# Redesigning a minibinder against TusB

The binder covers a largely hydrophobic surface of the sulfurtransferase complex subunit TusB from Methanobacteriales, formed by a helix near the C-terminus and the neighbouring strands and loops.

Target sequence: MRIGFILTKTPSEEGFCTFIKFIKVYIDKEDINVYLLTNGVYCAKRKHLHSDLIQKLLKNCRIFAYLPDLTARGISENQLINGIQVIDSYDEIIVDIMEEMDQILSF

Starting binder, 94 residues: SRDFFLRDGGKPVSREELKRFLRKLIKSAPDSDIDEVVKSQIKLLRKSPFGKSVPKEDLDRLIDFLKNNDTDDPHELKILLIVQIINIYKALNS

Predicted complex (target, then binder):
């Protein structure tokens, strides 16, 4: 089963902790994509409160950060955790979650 | 799995038509405050082929979500609405 996780919360928000609890249930069992959108793009940066958790997740899932949301927050691509991919179009995100994902969870 | 869904004898909404509607939702009311975005999204949802084709219970749930949202970020609201619409689409085509 392919599961998409939409994360719009920063590493310091309760929604992030909820996201971590849920993804741990699936990470070793399912094919997972994570889409970091809006304030969730802060999770893509190195040197945040939980950047080591994001690094660990990258071993078993694909993590995408939305470029316009990064740009709006002054986050350059060279500040991202190695392995995080950049998506620059909502079309690409909509296509992925409609056509490739079996289930979508948002936090 | 099917490429479309139906409501009681209604016209099917194709996958491509749904994608076009989702893009319209994202782009609508781009510089508006949260209350204006909520009103705009409800109007678009009710008028759309998707809104006219989806089961009444699902449409009511989407409108309720928009009216009872706890975010003050219009961009986040639009994303969350789109996710719910896609989950309804997948459930109807499972």
């Amino acid at each position: 089963m392919r599961i998409g996780f939409i994360l719009t919360k920063t590493p310091s928000e309760e929604g992030f902790c909820t996201f971590i609890k849920f993804i741990k249930v699936y990470i070793d069992k399912e094919d997972i994509n994570v889409y970091l959108l809006t304030n969730g793009v802060y999770c893509a940066k190195r040197k945040h409160l939980h950047s080591d958790l994001i690094q660990k997740l990258l071993k078993n899932c694909r993590i995408f950060a939305y470029l316009p949301d990064l740009t709006a927050r002054g986050i350059s691509e060279n500040q991202l955790i190695n392995g995080i991919q950049v998506i620059d179009s909502y079309d690409e995100i909509i296509v992925d979650i409609m056509e490739e994902m079996d289930q979508i969870l948002s936090f | 799995s099917r490429d479309f869904f139906l409501r009681d004898g209604g016209k099917p909404v194709s996958r491509e038509e749904l994608k076009r509607f989702l893009r319209k939702l994202i782009k609508s009311a781009p510089d508006s405050d949260i209350d204006e975005v909520v009103k705009s999204q409800i109007k678009l949802l009710r008028k759309s082929p998707f809104g006219k084709s989806v089961p009444k219970e699902d449409l009511d749930r989407l409108i309720d979500f928009l009216k009872n949202n706890d975010t003050d970020d219009p961009h986040e609201l639009k994303i969350l609405l789109i996710v719910q619409i896609i989950n309804i689409y997948k459930a109807l085509n499972s």

The binder meets this surface with its first and fifth helices. All structures and effects here come from computer prediction, and none is confirmed by experiment. Each trial mutates the binder and is compared with the baseline, the best design so far.

## p.Lys19Arg/p.Val83Gly/p.Tyr89Gln

Lys19 forms a salt bridge with target Glu99, Val83 touches target Ile104, and both Lys19 and Tyr89 rest on target Met98. What happens when all three change?

Predicted affinity falls. Arg19 keeps both contacts, but Gly83 hardly reaches its partner and Gln89 has none, so lost hydrophobic packing probably matters.

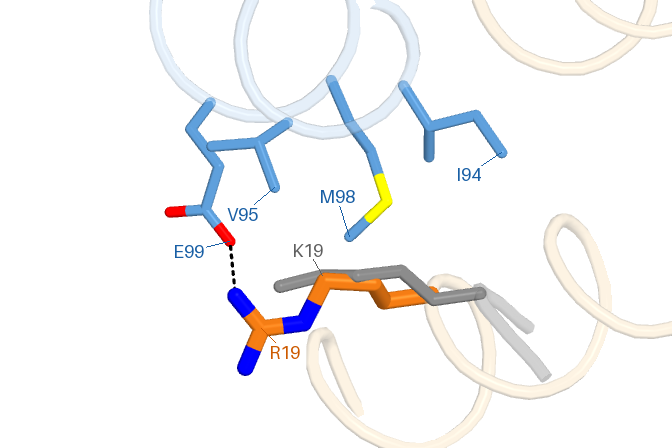
p.Lys19Arg near target Met98 and Glu99, with the old side chain gray, the new one orange and the target blue. Throughout, dashed lines are the polar contacts of just the one model drawn; the text counts only contacts that most of the models share.

## p.Pro30Glu/p.Ile86Ala/p.Lys90Phe

Pro30 lies in a loop without steady target contact. Ile86 packs against target Ile97 and Met98, and Lys90 hydrogen-bonds to their backbone and that of Met101. How does replacing them turn out?

Predicted affinity is about unchanged. Glu30 stays clear and Ala86 loses most packing, while Phe90 spreads over target Ile97 and Met101 through Ile104, perhaps compensating for the missing bonds.

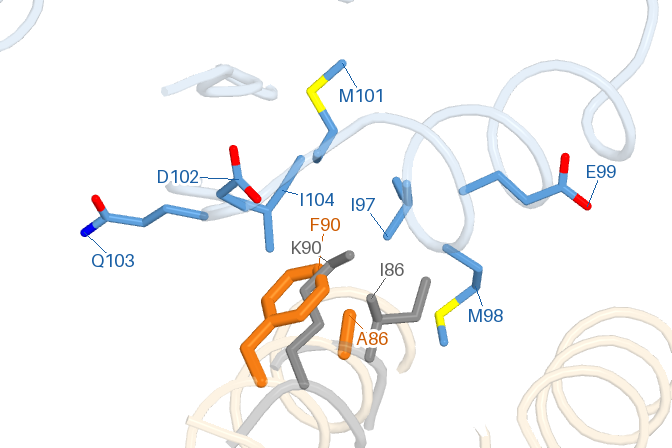
p.Lys90Phe/p.Ile86Ala near target Ile97, Met98 and Ile104.

## p.Leu18Ala/p.Glu76Ala

Leu18 rests on target Met98, while Glu76 hydrogen-bonds to target Thr8 and pairs with Lys9. What do alanines do here?

The design is predicted to bind more weakly. Ala18 only grazes Met98, and Ala76 touches target Thr38 but loses both polar links. Either loss could be responsible.

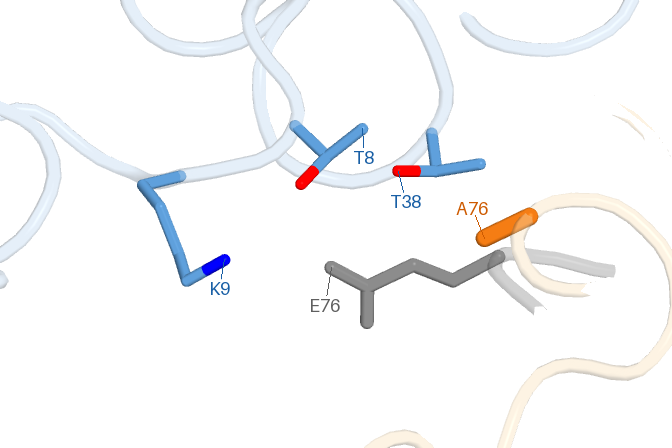
p.Glu76Ala near target Thr8, Lys9 and Thr38.

## p.Leu18Met/p.Lys19His

Leu18 and Lys19 share target Met98, and Lys19 pairs with target Glu99. How do methionine and histidine compare?

Predicted affinity holds steady. Met18 makes little contact, but His19 packs on target Ile94, Val95 and Met98 and hydrogen-bonds to Glu99. Binder Arg15 takes over the salt bridge, which may help balance the exchange.

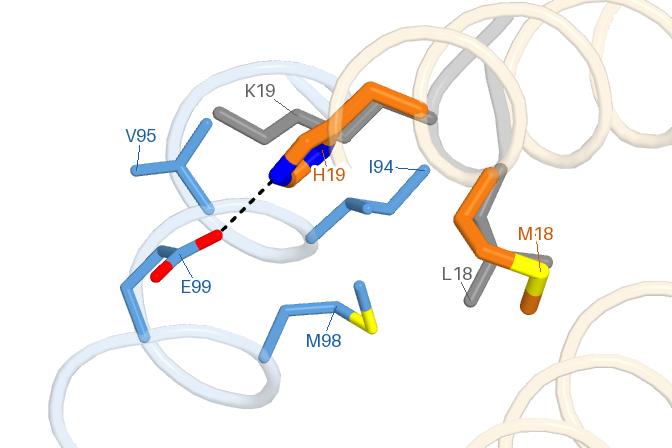
p.Lys19His/p.Leu18Met near target Met98 and Glu99.

## p.Leu22Val/p.Asp73His/p.Val83Thr

Leu22 touches target Ile94, loop residue Asp73 grazes target Thr38, and Val83 meets target Ile104. What follows from these substitutions?

Predicted affinity falls sharply. Val22 and Thr83 keep their partners, Thr83 adds target Ser106, His73 makes no lasting contact, and binder Tyr89 leaves target Met98. These modest shifts do not explain so large a drop.

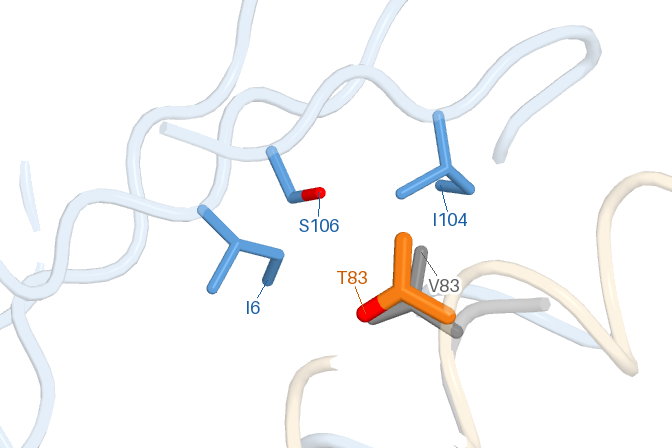
p.Val83Thr near target Ile6, Ile104 and Ser106.

## p.Leu18Phe/p.Leu80Ile/p.Tyr89Phe

Leu18 and Tyr89 contact target Met98, while Leu80 just brushes target Ser106. What do other hydrophobic side chains offer?

Weaker binding is predicted. Phe18 and Ile80 behave like their predecessors, but Phe89 barely reaches Met98 and binder His75 loses its hydrogen bond and packing with target Tyr90. Those losses may account for it.

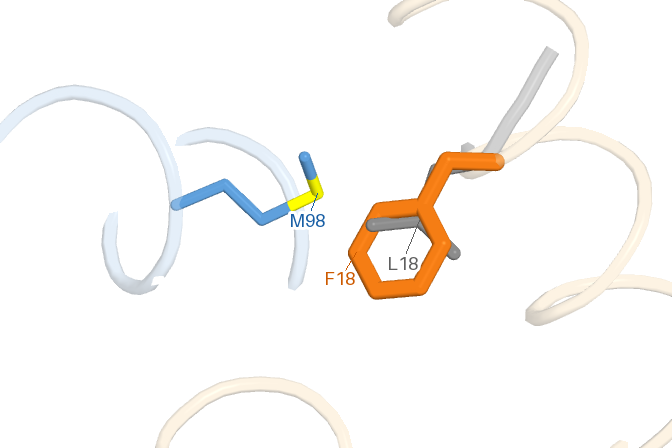
p.Leu18Phe beside target Met98.

## p.Ile86Leu/p.Lys90Glu

Ile86 covers target Ile97 and Met98, and Lys90 bonds to the nearby backbone. What comes of an isomer swap and a charge reversal?

Predicted affinity falls steeply. The binder shifts, both new residues hardly touch the target, and binder Leu18 and Leu22 lose their packing. Glutamate cannot donate hydrogen bonds to backbone carbonyls, a plausible cause, though Leu86 may contribute.

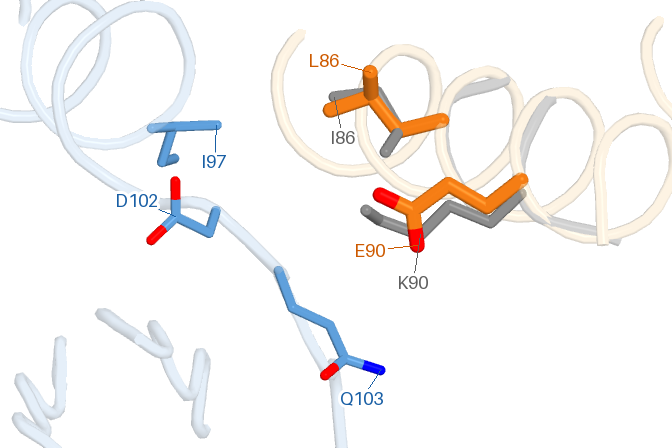
p.Lys90Glu/p.Ile86Leu near target Ile97, Asp102 and Gln103, with the old binder laid onto the new pose.

## p.Leu18Met/p.Ile86Met

Leu18 and Ile86 both contact target Met98, and Ile86 also meets Ile97. How do two flexible methionines fare?

The design is predicted to bind more weakly. Both retain those contacts, although binder Lys90 stops packing on Met98. The contacts offer little explanation.

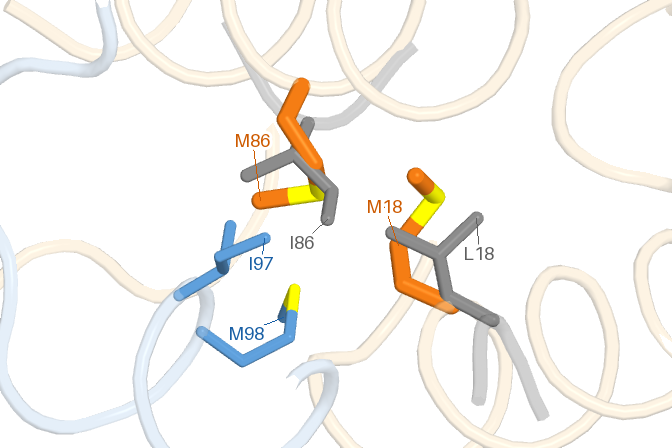
p.Ile86Met/p.Leu18Met near target Ile97 and Met98.

## p.Leu22Gly/p.Tyr89Trp

Leu22 sits against target Ile94, and Tyr89 against target Met98. What if one shrinks and the other grows?

Predicted affinity falls. Neither replacement holds a steady target contact, which likely costs packing. Glycine may also loosen the binder's first helix.

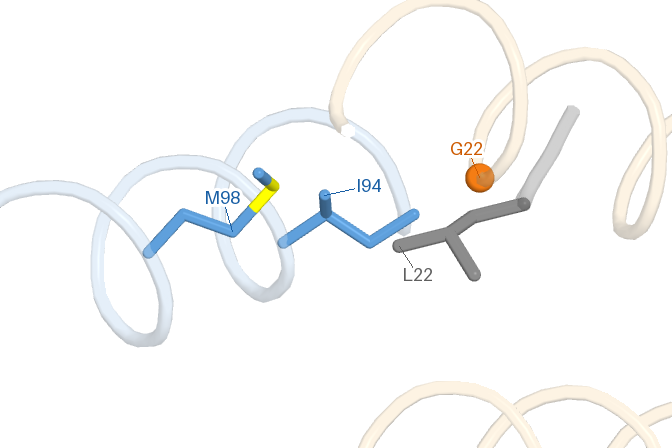
p.Leu22Gly near target Ile94 and Met98.

## p.Leu22Trp/p.Lys90Ile

Leu22 meets target Ile94, and Lys90 bonds to the backbone at the target helix's end. What effect do tryptophan and isoleucine have?

Predicted affinity falls sharply, and no reliable binding arrangement emerges. Tryptophan may be too bulky and isoleucine cannot make lysine's bonds, but there are no trustworthy contacts to check.

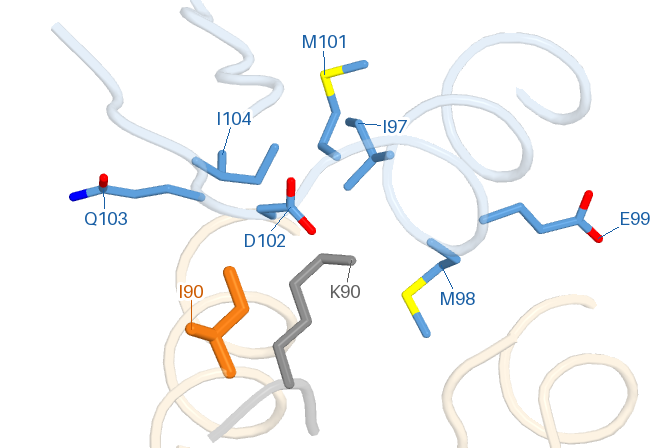
p.Lys90Ile with target Ile97, Met98 and Met101.

## p.Arg15Tyr/p.Tyr89Ile/p.Lys90Leu

Arg15 touches target Glu99, while Tyr89 and Lys90 flank target Met98, with Lys90 bonding to the backbone. How does a more hydrophobic trio do?

Much weaker binding is predicted. Tyr15 packs on both target residues and hydrogen-bonds to Glu99, but Ile89, Leu90 and binder Lys19 largely disengage. Their losses probably outweigh the gain.

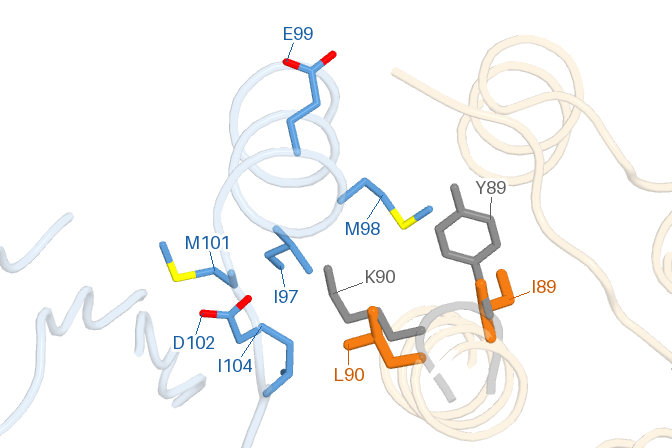
p.Lys90Leu/p.Tyr89Ile near target Met98, Asp102 and Ile104.

## p.Leu18Phe/p.Ile86Val

Leu18 lies on target Met98, and Ile86 on target Ile97 and Met98. Does resizing them matter?

Predicted affinity stays about the same. Both keep their partners, and valine's branched shape may let it stand in for isoleucine.

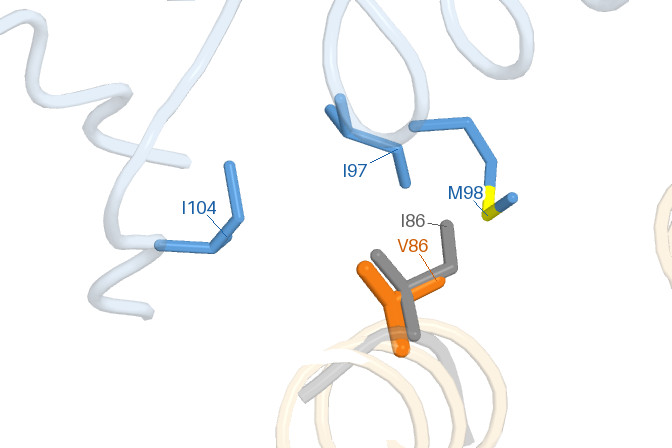
p.Ile86Val near target Ile97, Met98 and Ile104.

## p.Lys19Ile/p.Arg23Lys/p.Ile26Ala

Lys19 and Arg23 form salt bridges with target Glu99 and Asp91, respectively, and Ile26 touches target Tyr90. What does reworking this face of the first helix do?

Predicted affinity rises, and this design becomes the baseline. Ile19 packs on target Met98 and Glu99, Lys23 on Asp91, and Ala26 on Tyr90. Both original salt bridges disappear, while binder Lys27 forms one with Asp91. The helix may sit more comfortably, but no single mutation can be credited.

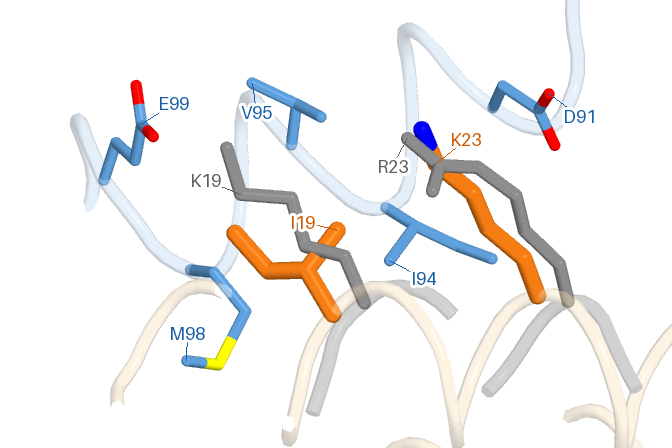
p.Lys19Ile/p.Arg23Lys near target Asp91, Met98 and Glu99.

## p.Leu22Phe/p.His75Tyr/p.Glu76Gln

Leu22 contacts target Ile94, His75 contacts target Thr38, and Glu76 engages target Thr8 and Lys9. What happens with larger rings and a neutral amide?

Predicted affinity falls a long way. Phe22 adds target Met98 and Tyr75 bonds to target Asp69, but Gln76 keeps only Thr8. Binder Ile19 leaves Met98 and Lys27 loses its salt bridge. Crowding by Phe22 or the missing charge could contribute.

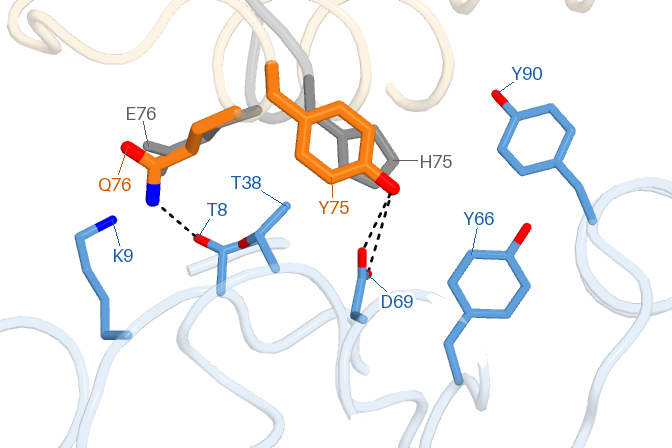
p.Glu76Gln/p.His75Tyr near target Thr8, Lys9, Thr38 and Asp69.

## p.Arg15Lys/p.Ile79Val/p.Lys90Gln

Arg15 touches target Glu99, Ile79 spans target Leu37 and Tyr90, and Lys90 bonds to the backbone of target Met98 and Met101. How do shorter side chains perform?

The design is predicted to bind more weakly. Lys15 gains a backbone bond to Met98, but Val79 loses target Tyr90 and Gln90 only skims the surface, probably a net loss of anchoring.

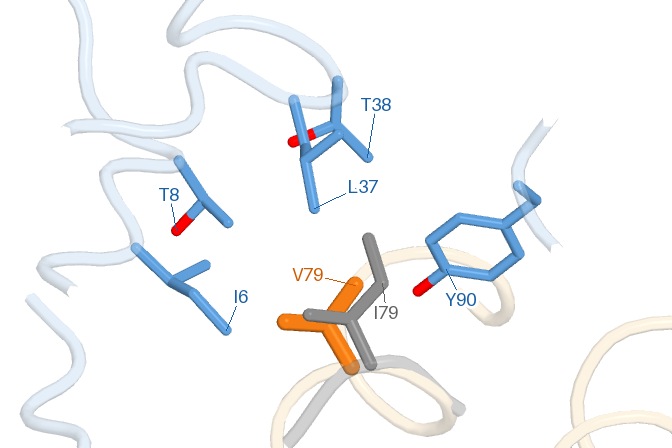
p.Ile79Val near target Leu37 and Tyr90.

## p.Leu22Ala/p.Leu80His

Leu22 packs against target Ile94, while Leu80 scarcely reaches target Ser106. What do alanine and histidine bring?

The design is predicted to bind more tightly and becomes the baseline. Ala22 still touches Ile94. His80 hydrogen-bonds to target Thr8 and Ser106 and packs on Ser106 and Phe107, while binder Ile79 gains target Ile6. A polar ring plausibly suits these hydroxyl-bearing neighbours, though the two mutations' effects cannot be separated.

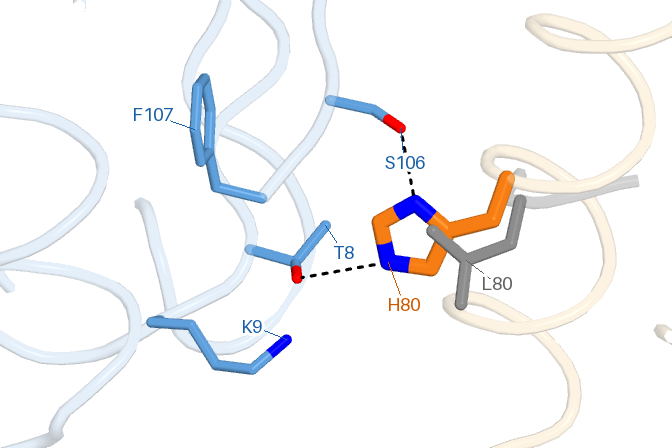
p.Leu80His near target Thr8, Ser106 and Phe107.

## p.Lys23Ile/p.Val83Ala/p.Lys90Phe

Lys23 touches target Asp91, Val83 covers target Ile104 and Ser106, and Lys90 retains its backbone bonds. What is the effect of nonpolar replacements?

Predicted affinity falls. Ile23 adds target Ile94 and Phe90 packs broadly without the bonds, while Ala83 barely reaches the strand. Since Phe90 was tolerated earlier, thinner packing at binder position 83 is a reasonable suspect.

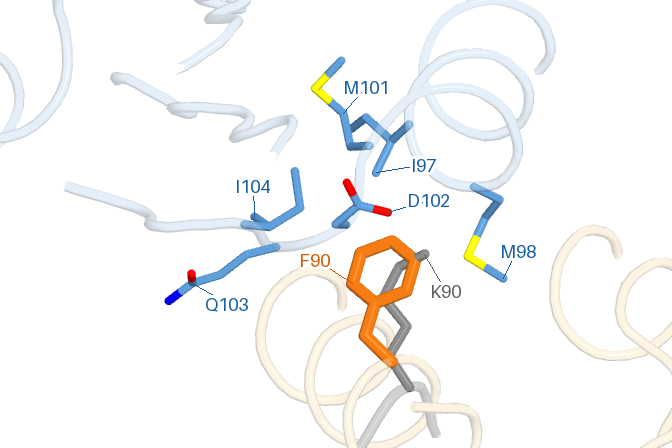
p.Lys90Phe near target Ile97 and Met101 through Gln103.

## p.Lys23Tyr/p.Asp73His/p.Glu76Gln

Lys23 rests on target Asp91, Asp73 grazes target Thr38, and Glu76 bonds to target Thr8. What if these charged residues are replaced?

Binding is predicted to be far weaker, with no dependable placement of the binder. His73 and Gln76 each appeared in an earlier large drop, hinting that these acids matter, but the cause is unresolved.

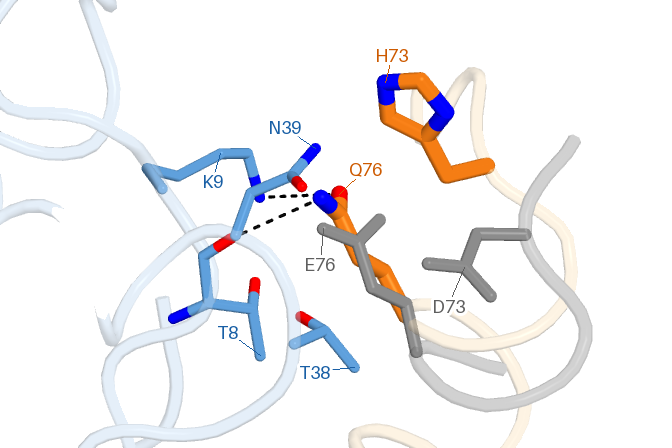
p.Glu76Gln/p.Asp73His with target Thr8, Lys9 and Thr38.

## p.Ile19His/p.Ile86Leu

Ile19 packs on target Met98 and Glu99, and Ile86 on target Ile97 and Met98. How do histidine and leucine fare together?

Predicted affinity falls sharply. His19 touches target Val95 and Met98 and bonds to Glu99, and Leu86 keeps its partners, but binder Arg15, Ala22 and Tyr89 lose packing. His19 was tolerated before, whereas Leu86 accompanies a second large drop, so leucine's shape may fit poorly.

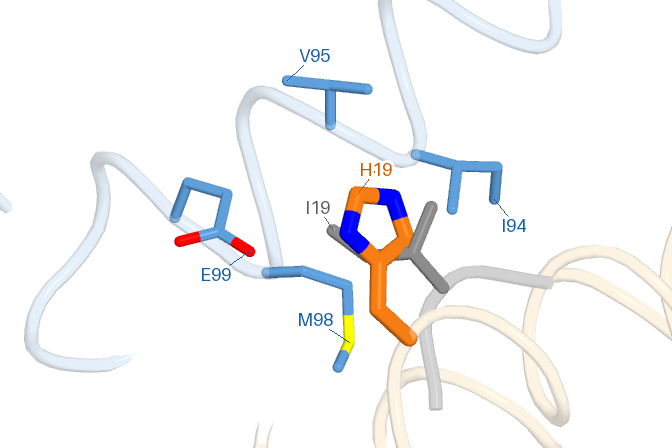
p.Ile19His near target Val95, Met98 and Glu99.

## The resulting design

The best design carries p.Lys19Ile/p.Leu22Ala/p.Arg23Lys/p.Ile26Ala/p.Leu80His. It is predicted to bind much more tightly than the starting binder, with a confidently modelled interface.

Final sequence: SRDFFLRDGGKPVSREELIRFAKKLAKSAPDSDIDEVVKSQIKLLRKSPFGKSVPKEDLDRLIDFLKNNDTDDPHELKIHLIVQIINIYKALNS

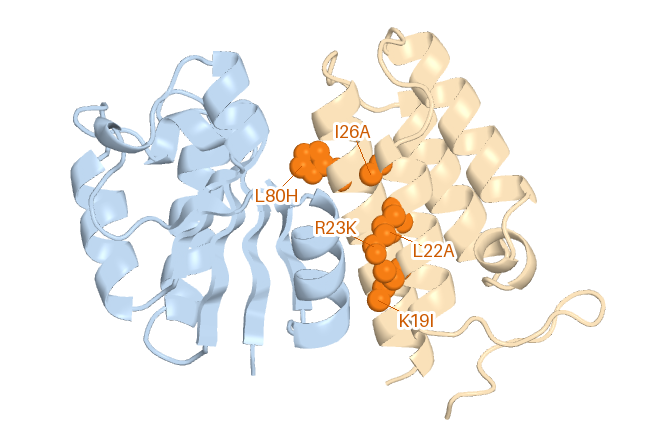
The final complex, with the target pale blue, the binder pale orange and the changed side chains as orange spheres.

## What this target wants from a binder

The predictions favor hydrophobic cover around target Ile97 and Met98, supplied by binder Leu18, Ile19, Ile86 and Tyr89, with Phe18 and Val86 tolerated. They favor alanines at binder positions 22 and 26, facing target Ile94 and Tyr90, and a lysine near target Asp91. On the target's strands, binder Ile79 packs against Ile6 and Leu37, and binder Val83 against Ile104.

Polar anchors complete the modelled interface: binder Glu76 and His80 at target Thr8 and Ser106, and binder Asn87 and Lys90 on the target backbone.

The predictions argue against bulky rings or glycine at binder position 22, leucine at 86, acidic or aliphatic residues at 90, and replacing Asp73, Glu76, Val83 or Tyr89. Because every trial combines mutations, these preferences remain inferences.